# Editing a nanobody against SsgA

The binder covers a largely helical face of SsgA, a Streptomyces sporulation and cell division protein, here from Streptacidiphilus. Leucines and alanines line this surface, and arginines lie along one edge, where a helix runs into a loop.

Target sequence: MSMRISHDLIAYQVLSDRRSRAVATRLEYDDRRPHEVRVVFHTDRRDAVAWVFARDLLLDGLGAPSGCGDVRIQPSARGDGHLLSLLLTGEDGVALIELPAAEVGAFALQSLRLVPRGREPQPPDLDALTAQLLA

Starting nanobody: QVQLVESGGGLVQPGGRLRLSCAASGFESGVTIMQWYRQSPGTERELVAAIILLLDVADYGDSVKGRFTISRDNAKTTVYLEMNSLKPEDTATYYCSAVVRGWNYWGRGTQVTVSS

Residues are numbered sequentially along each chain, not by an antibody scheme. All structures and binding effects here are model predictions, and experiments might show otherwise. Each variant edits the reference, meaning the best design so far, and is compared with it.

## Variant 1: G102L

The backbone of the binder's Gly102, in CDR3, hydrogen-bonds to the target's Asp60. What happens with leucine here?

Prediction: The variant scores far below the reference and is dropped. The bond disappears, Leu102 only grazes the target's Arg117, and the binder shifts. The loop may accommodate a branched, nonpolar side chain poorly.

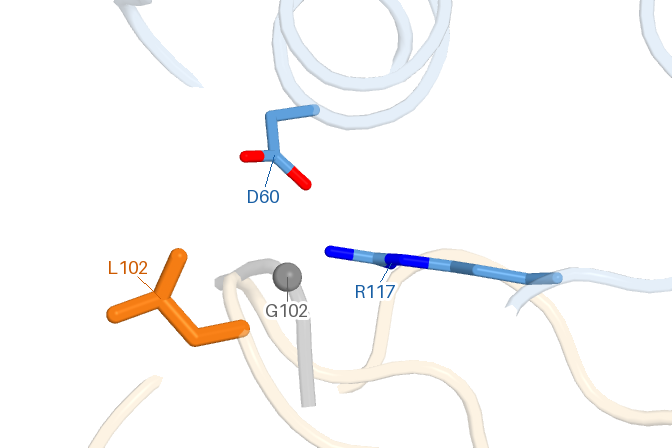
G102L near the target's Asp60 and Arg117, with the old side chain gray, the new one orange and target residues blue. Each close-up shows one of several predicted models, with close polar atoms joined by dashes; the text counts only contacts that most of the models share.

## Variant 2: N104H

Asn104, in the binder's CDR3, rests against the target's Arg117 and hydrogen-bonds to its backbone. How does histidine compare?

Prediction: Histidine is expected to reduce affinity, so asparagine stays. His104 still touches and hydrogen-bonds to Arg117, but the binder moves and its Asp59 stops packing against the target's Arg113. The larger ring may need a less favorable docking position.

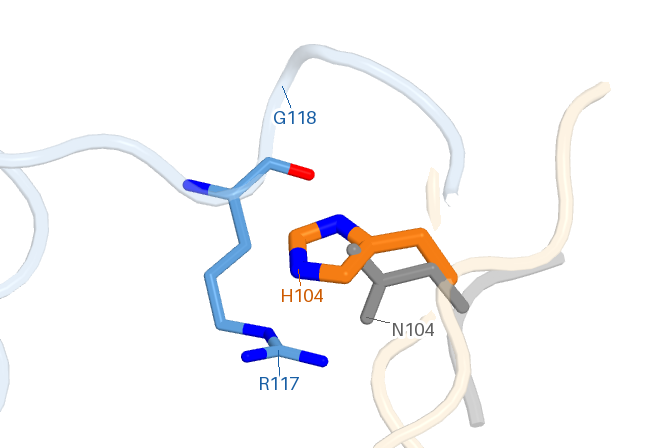
N104H with the target's Arg117 and Gly118, the old binder laid onto the new pose.

## Variant 3: I33Y

The binder's Ile33, in CDR1, nestles against the target's Leu59, Leu109 and Leu112. What does tyrosine do there?

Prediction: It is expected to hurt and is not kept. Tyr33 retains Leu59 and Leu112 but loses Leu109. As the binder repositions, its Asn104 stops packing against the target's Arg117, and its Arg45 approaches the like-charged Arg119. The ring is probably an awkward fit among the leucines.

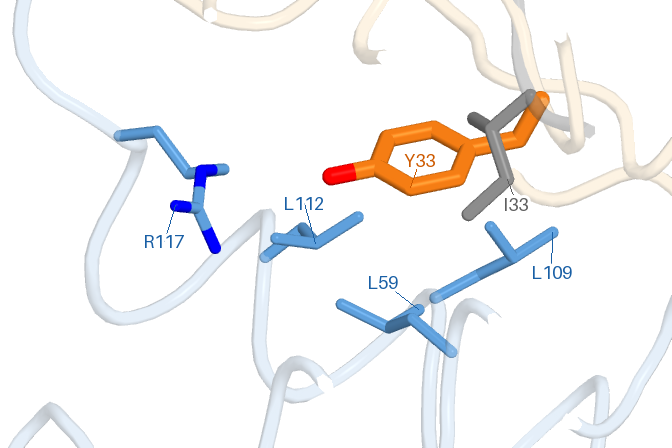
I33Y with the target's Leu59, Leu109, Leu112 and Arg117.

## Variant 4: N104A

What follows when the binder's Asn104, hydrogen-bonded to the backbone of the target's Arg117, becomes alanine?

Prediction: The variant is inferior by the score and is set aside. Ala104 only brushes the target's Arg117 and Gly118, and a methyl group cannot hydrogen-bond. Taken with the histidine result, this suggests that both asparagine's polarity and its size suit the site.

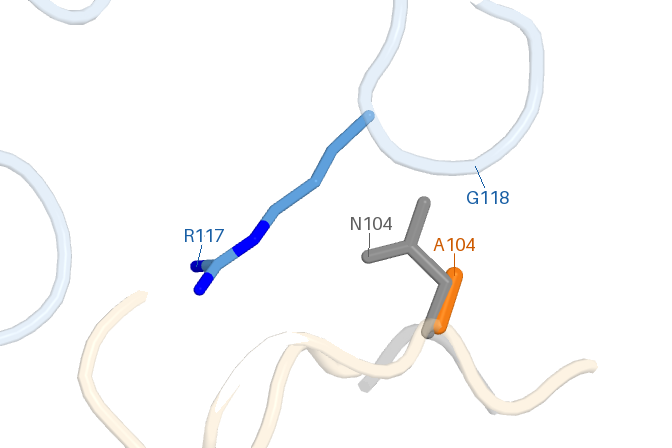
N104A with the target's Arg117 and Gly118, the old binder laid onto the new pose.

## Variant 5: L54F

Leu54, in the binder's CDR2, lies against Pro75 on a target strand. How does phenylalanine fare?

Prediction: L54F is expected to enhance affinity, and this variant becomes the reference. Phe54 has no consistent target contact, although the binder's Thr32 now meets the target's Gly63. The benefit may be indirect, since the ring's own contacts do not explain it.

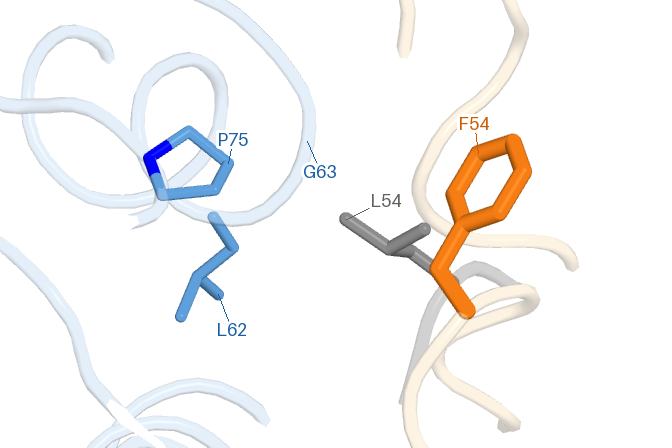
L54F with the target's Leu62, Gly63 and Pro75.

## Variant 6: G102L

In this reference, the backbone of the binder's Gly102 hydrogen-bonds to the target's Arg117. What does leucine do in this setting?

Prediction: It is expected to hurt badly, and glycine stays. Leu102 skims the target's Asp56 and Arg117, while the binder's Arg101 takes up a backbone bond to Arg117. Leucine's greasy side chain may be ill suited to these charged surroundings.

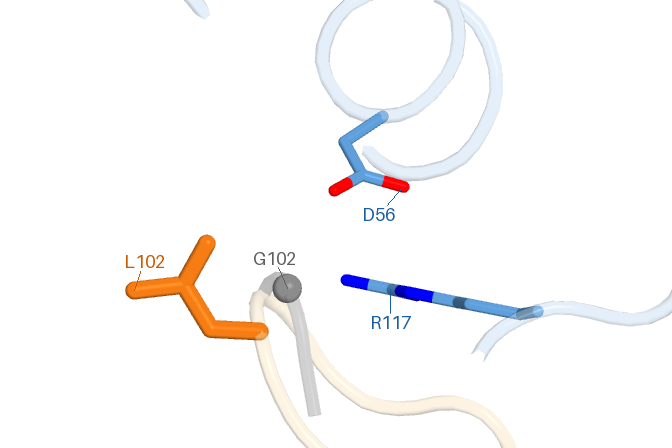
G102L with the target's Asp56 and Arg117.

## Variant 7: D59W

The binder's Asp59, in CDR2, touches the target's Leu109 and forms a salt bridge with its Arg113. What is the effect of tryptophan?

Prediction: The variant falls far below the reference and is discarded. The binder can no longer be placed with confidence, so new contacts cannot be read. Losing the negative charge, adding a bulky ring, or both could be responsible.

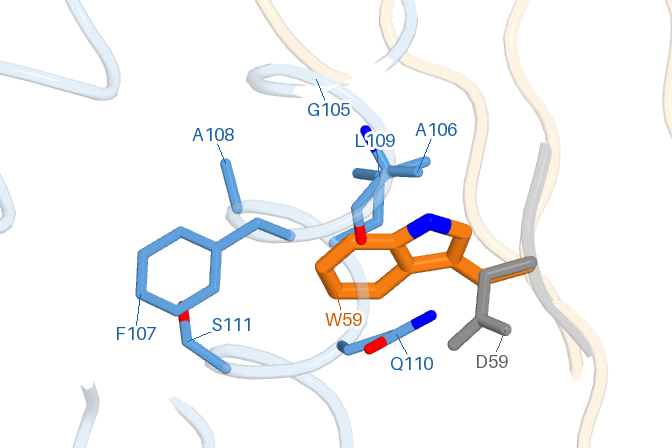
D59W near the target's Ala106, Leu109 and Gln110, the variant laid onto the earlier design's pose.

## Variant 8: A58T and D59L

In the binder's CDR2, Ala58 lightly touches the target's Leu109, and Asp59 contacts Leu109 and pairs with Arg113. How do threonine and leucine perform together?

Prediction: The pair is expected to reduce affinity sharply, and neither edit is kept. No reliable binding position emerges. Leucine is much smaller than tryptophan, which points toward the missing charge, but the threonine could share the blame.

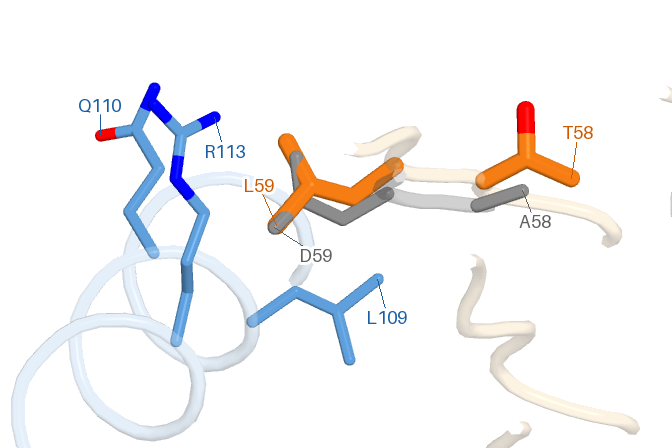
A58T and D59L with the target's Leu109, Gln110 and Arg113.

## Variant 9: V99L

Val99, in the binder's CDR3, leans on the target's Arg117. What does one more carbon do?

Prediction: Leucine is expected to help, and the variant becomes the reference. Leu99 keeps Arg117 and also reaches the target's Leu112. Its extra length probably extends the hydrophobic contact between the two proteins.

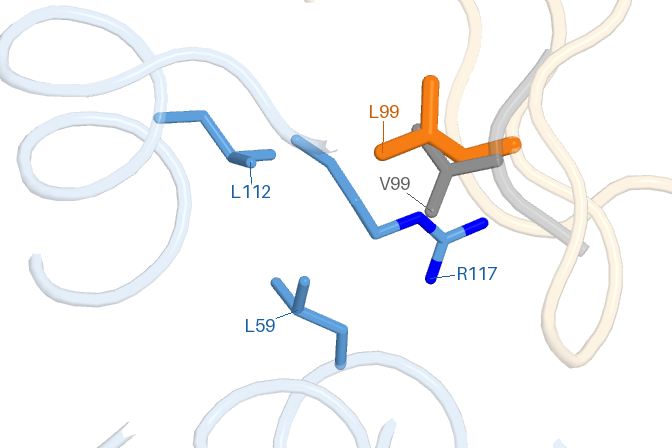
V99L with the target's Leu59, Leu112 and Arg117.

## Variant 10: I52V and F54R

In the binder's CDR2, Ile52 now contacts the target's Gly105 and Leu109, while Phe54 just brushes Gly63. What comes of valine and arginine in their places?

Prediction: This variant is superior by the score, and both edits enter the reference. Val52 keeps Gly105 and Leu109 and adds the target's Leu62, while Arg54 lies against Pro75. A smaller residue may seat more closely, and arginine's long hydrocarbon stem can cover a proline, but neither edit can be credited alone.

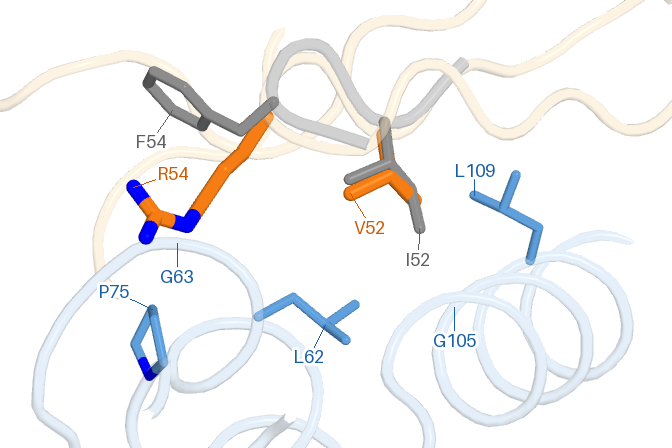
I52V and F54R with the target's Leu62, Gly63, Pro75, Gly105 and Leu109.

## Variant 11: V31I

Val31, in the binder's CDR1, has no lasting contact with the target. What does isoleucine do here?

Prediction: The score is about level, so the reference stands. Ile31 also stays clear of the target, which probably explains the indifference. A backbone bond appears between the binder's Gly102 and the target's Arg117, without evident benefit.

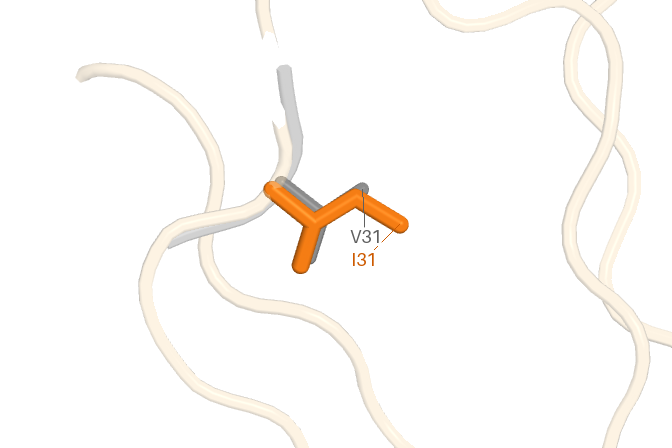
V31I, with no target residue close enough to be drawn.

## Variant 12: V52M

The binder's Val52 sits against the target's Leu62, Gly105 and Leu109. How does the longer, flexible methionine compare?

Prediction: It scores far below valine and is rejected. Met52 touches the same residues, but the binder's Thr32 loses Leu62. The binder's Lys65 also nears the target's like-charged Arg113, and its Arg101 meets the target's Asp60. The site may fit compact valine or isoleucine, whereas a longer chain disturbs its neighbors.

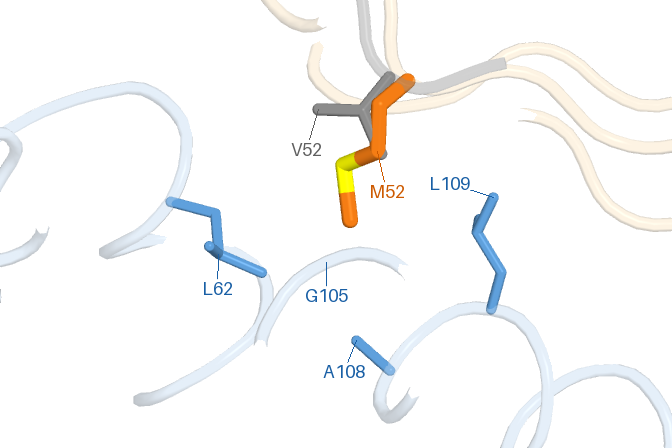
V52M with the target's Leu62, Gly105, Ala108 and Leu109.

## Variant 13: D59Y

The binder's Asp59 still contacts the target's Leu109 and pairs with Arg113. What happens with tyrosine, which offers a hydroxyl?

Prediction: A large loss of affinity is expected, so aspartate remains. The binder's placement becomes uncertain. Tryptophan, leucine and tyrosine are all neutral and larger than aspartate, so the salt bridge probably matters, though size cannot be ruled out.

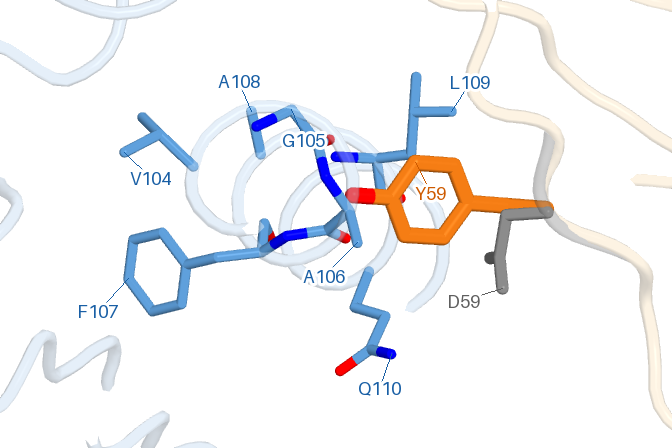
D59Y near the target's Ala106, Leu109 and Gln110, the variant laid onto the earlier design's pose.

## Variant 14: I33L

The binder's Ile33 now touches the target's Leu109 and Leu112. How does its isomer, leucine, fare?

Prediction: The variant is far inferior by the score and is dropped. Leu33 holds only Leu112. The binder's Thr32, Val52 and Leu99 lose the target's Leu62, Gly105 and Leu112, respectively, although its Gly102 gains a backbone bond to Arg117. Tyrosine also lost Leu109, suggesting that isoleucine's branching near the backbone helps seat this whole patch.

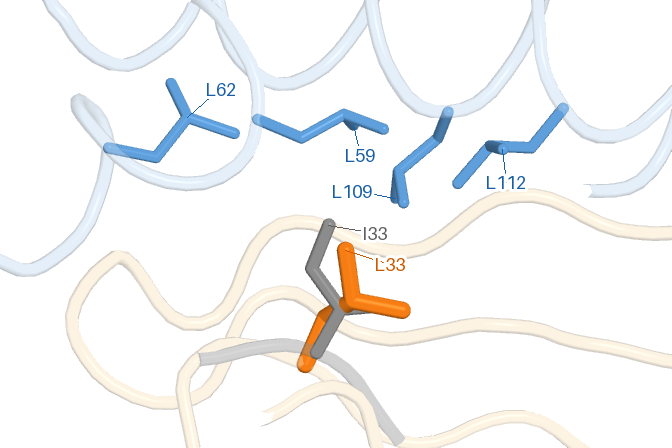
I33L with the target's Leu59, Leu62, Leu109 and Leu112.

## Variant 15: G102R

In the current reference, the binder's Gly102 has only glancing contact with the target's Asp60 and Arg117. What does arginine bring?

Prediction: Affinity is expected to stay about the same, and the edit is not adopted. Arg102 only skims the target's Arg117, to which the binder's Arg101, Trp103 and Asn104 gain hydrogen bonds. Glycine is thus not essential in this design. Leucine's earlier penalty may reflect its branching or hydrophobicity more than its bulk.

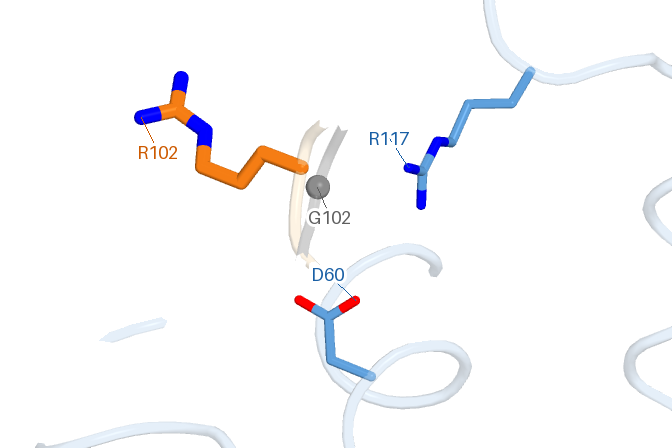
G102R with the target's Asp60 and Arg117.

## Variant 16: I51T

Ile51, in the binder's CDR2, makes faint contact with the target's Leu109. What is the effect of the more polar threonine?

Prediction: The variant scores about even with the reference, which is retained. Thr51 touches Leu109 just as lightly, and the backbone bond from the binder's Gly102 to the target's Arg117 reappears. This side chain probably contributes little to the interface.

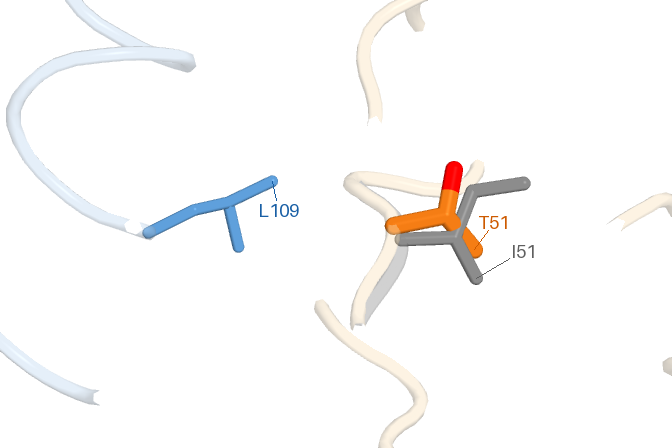
I51T with the target's Leu109.

## Variant 17: A50L and R54S

In the binder's CDR2, Ala50 rests on the target's Leu109 and Arg54 on its Pro75. What follows from leucine and serine at these positions?

Prediction: The pair is expected to hurt severely and is discarded. No dependable docking arrangement is found. Phenylalanine did well at 54 without touching Pro75, so crowding by Leu50 is a plausible cause, but the two edits were not separated.

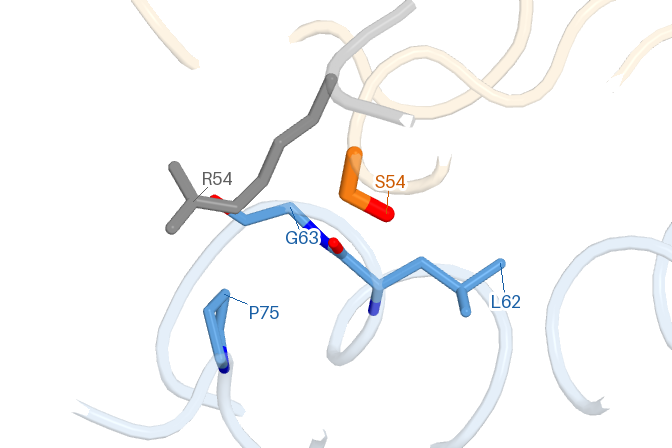
R54S with the target's Leu62, Gly63 and Pro75, the variant laid onto the earlier design's pose.

## The resulting design

The best design is variant 10, which differs from the start by I52V, L54R and V99L. It scores far above the starting nanobody, and its interface is predicted with confidence.

Final sequence: QVQLVESGGGLVQPGGRLRLSCAASGFESGVTIMQWYRQSPGTERELVAAIVLRLDVADYGDSVKGRFTISRDNAKTTVYLEMNSLKPEDTATYYCSALVRGWNYWGRGTQVTVSS

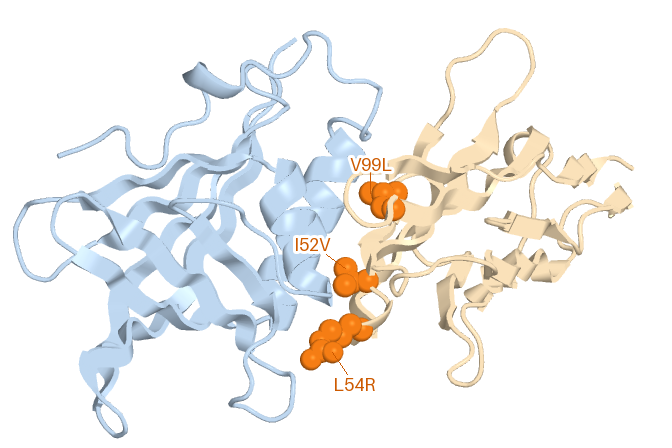
The final complex, with the target pale blue, the binder pale orange and the side chains that differ from the start as orange spheres.

## What the predictions favor

On the target's Leu62, Gly105, Leu109 and Leu112, the predictions favor closely fitted aliphatic side chains: isoleucine at binder position 33, a compact branched residue at 52, and leucine at 99. The binder's Thr32, Ala50, Leu55 and Val57 fill out the helical contact. Position 54, near the target's Pro75, appears to accept varied chemistry.

Along the arginine-rich edge, they favor aspartate at binder position 59 for the target's Arg113, and asparagine at 104 for the backbone of Arg117. The framework contributes through contacts that no edit tested: the binder's Leu47 and Tyr60 meet Arg113, its Tyr37 meets Pro116, and its Glu44 pairs with Arg119.

Modest edits at binder positions 31 and 51 make little predicted difference. The changes to avoid are large neutral residues at 59, tyrosine or leucine at 33, methionine at 52, leucine at 102, histidine or alanine at 104, and the combination of leucine at 50 with serine at 54.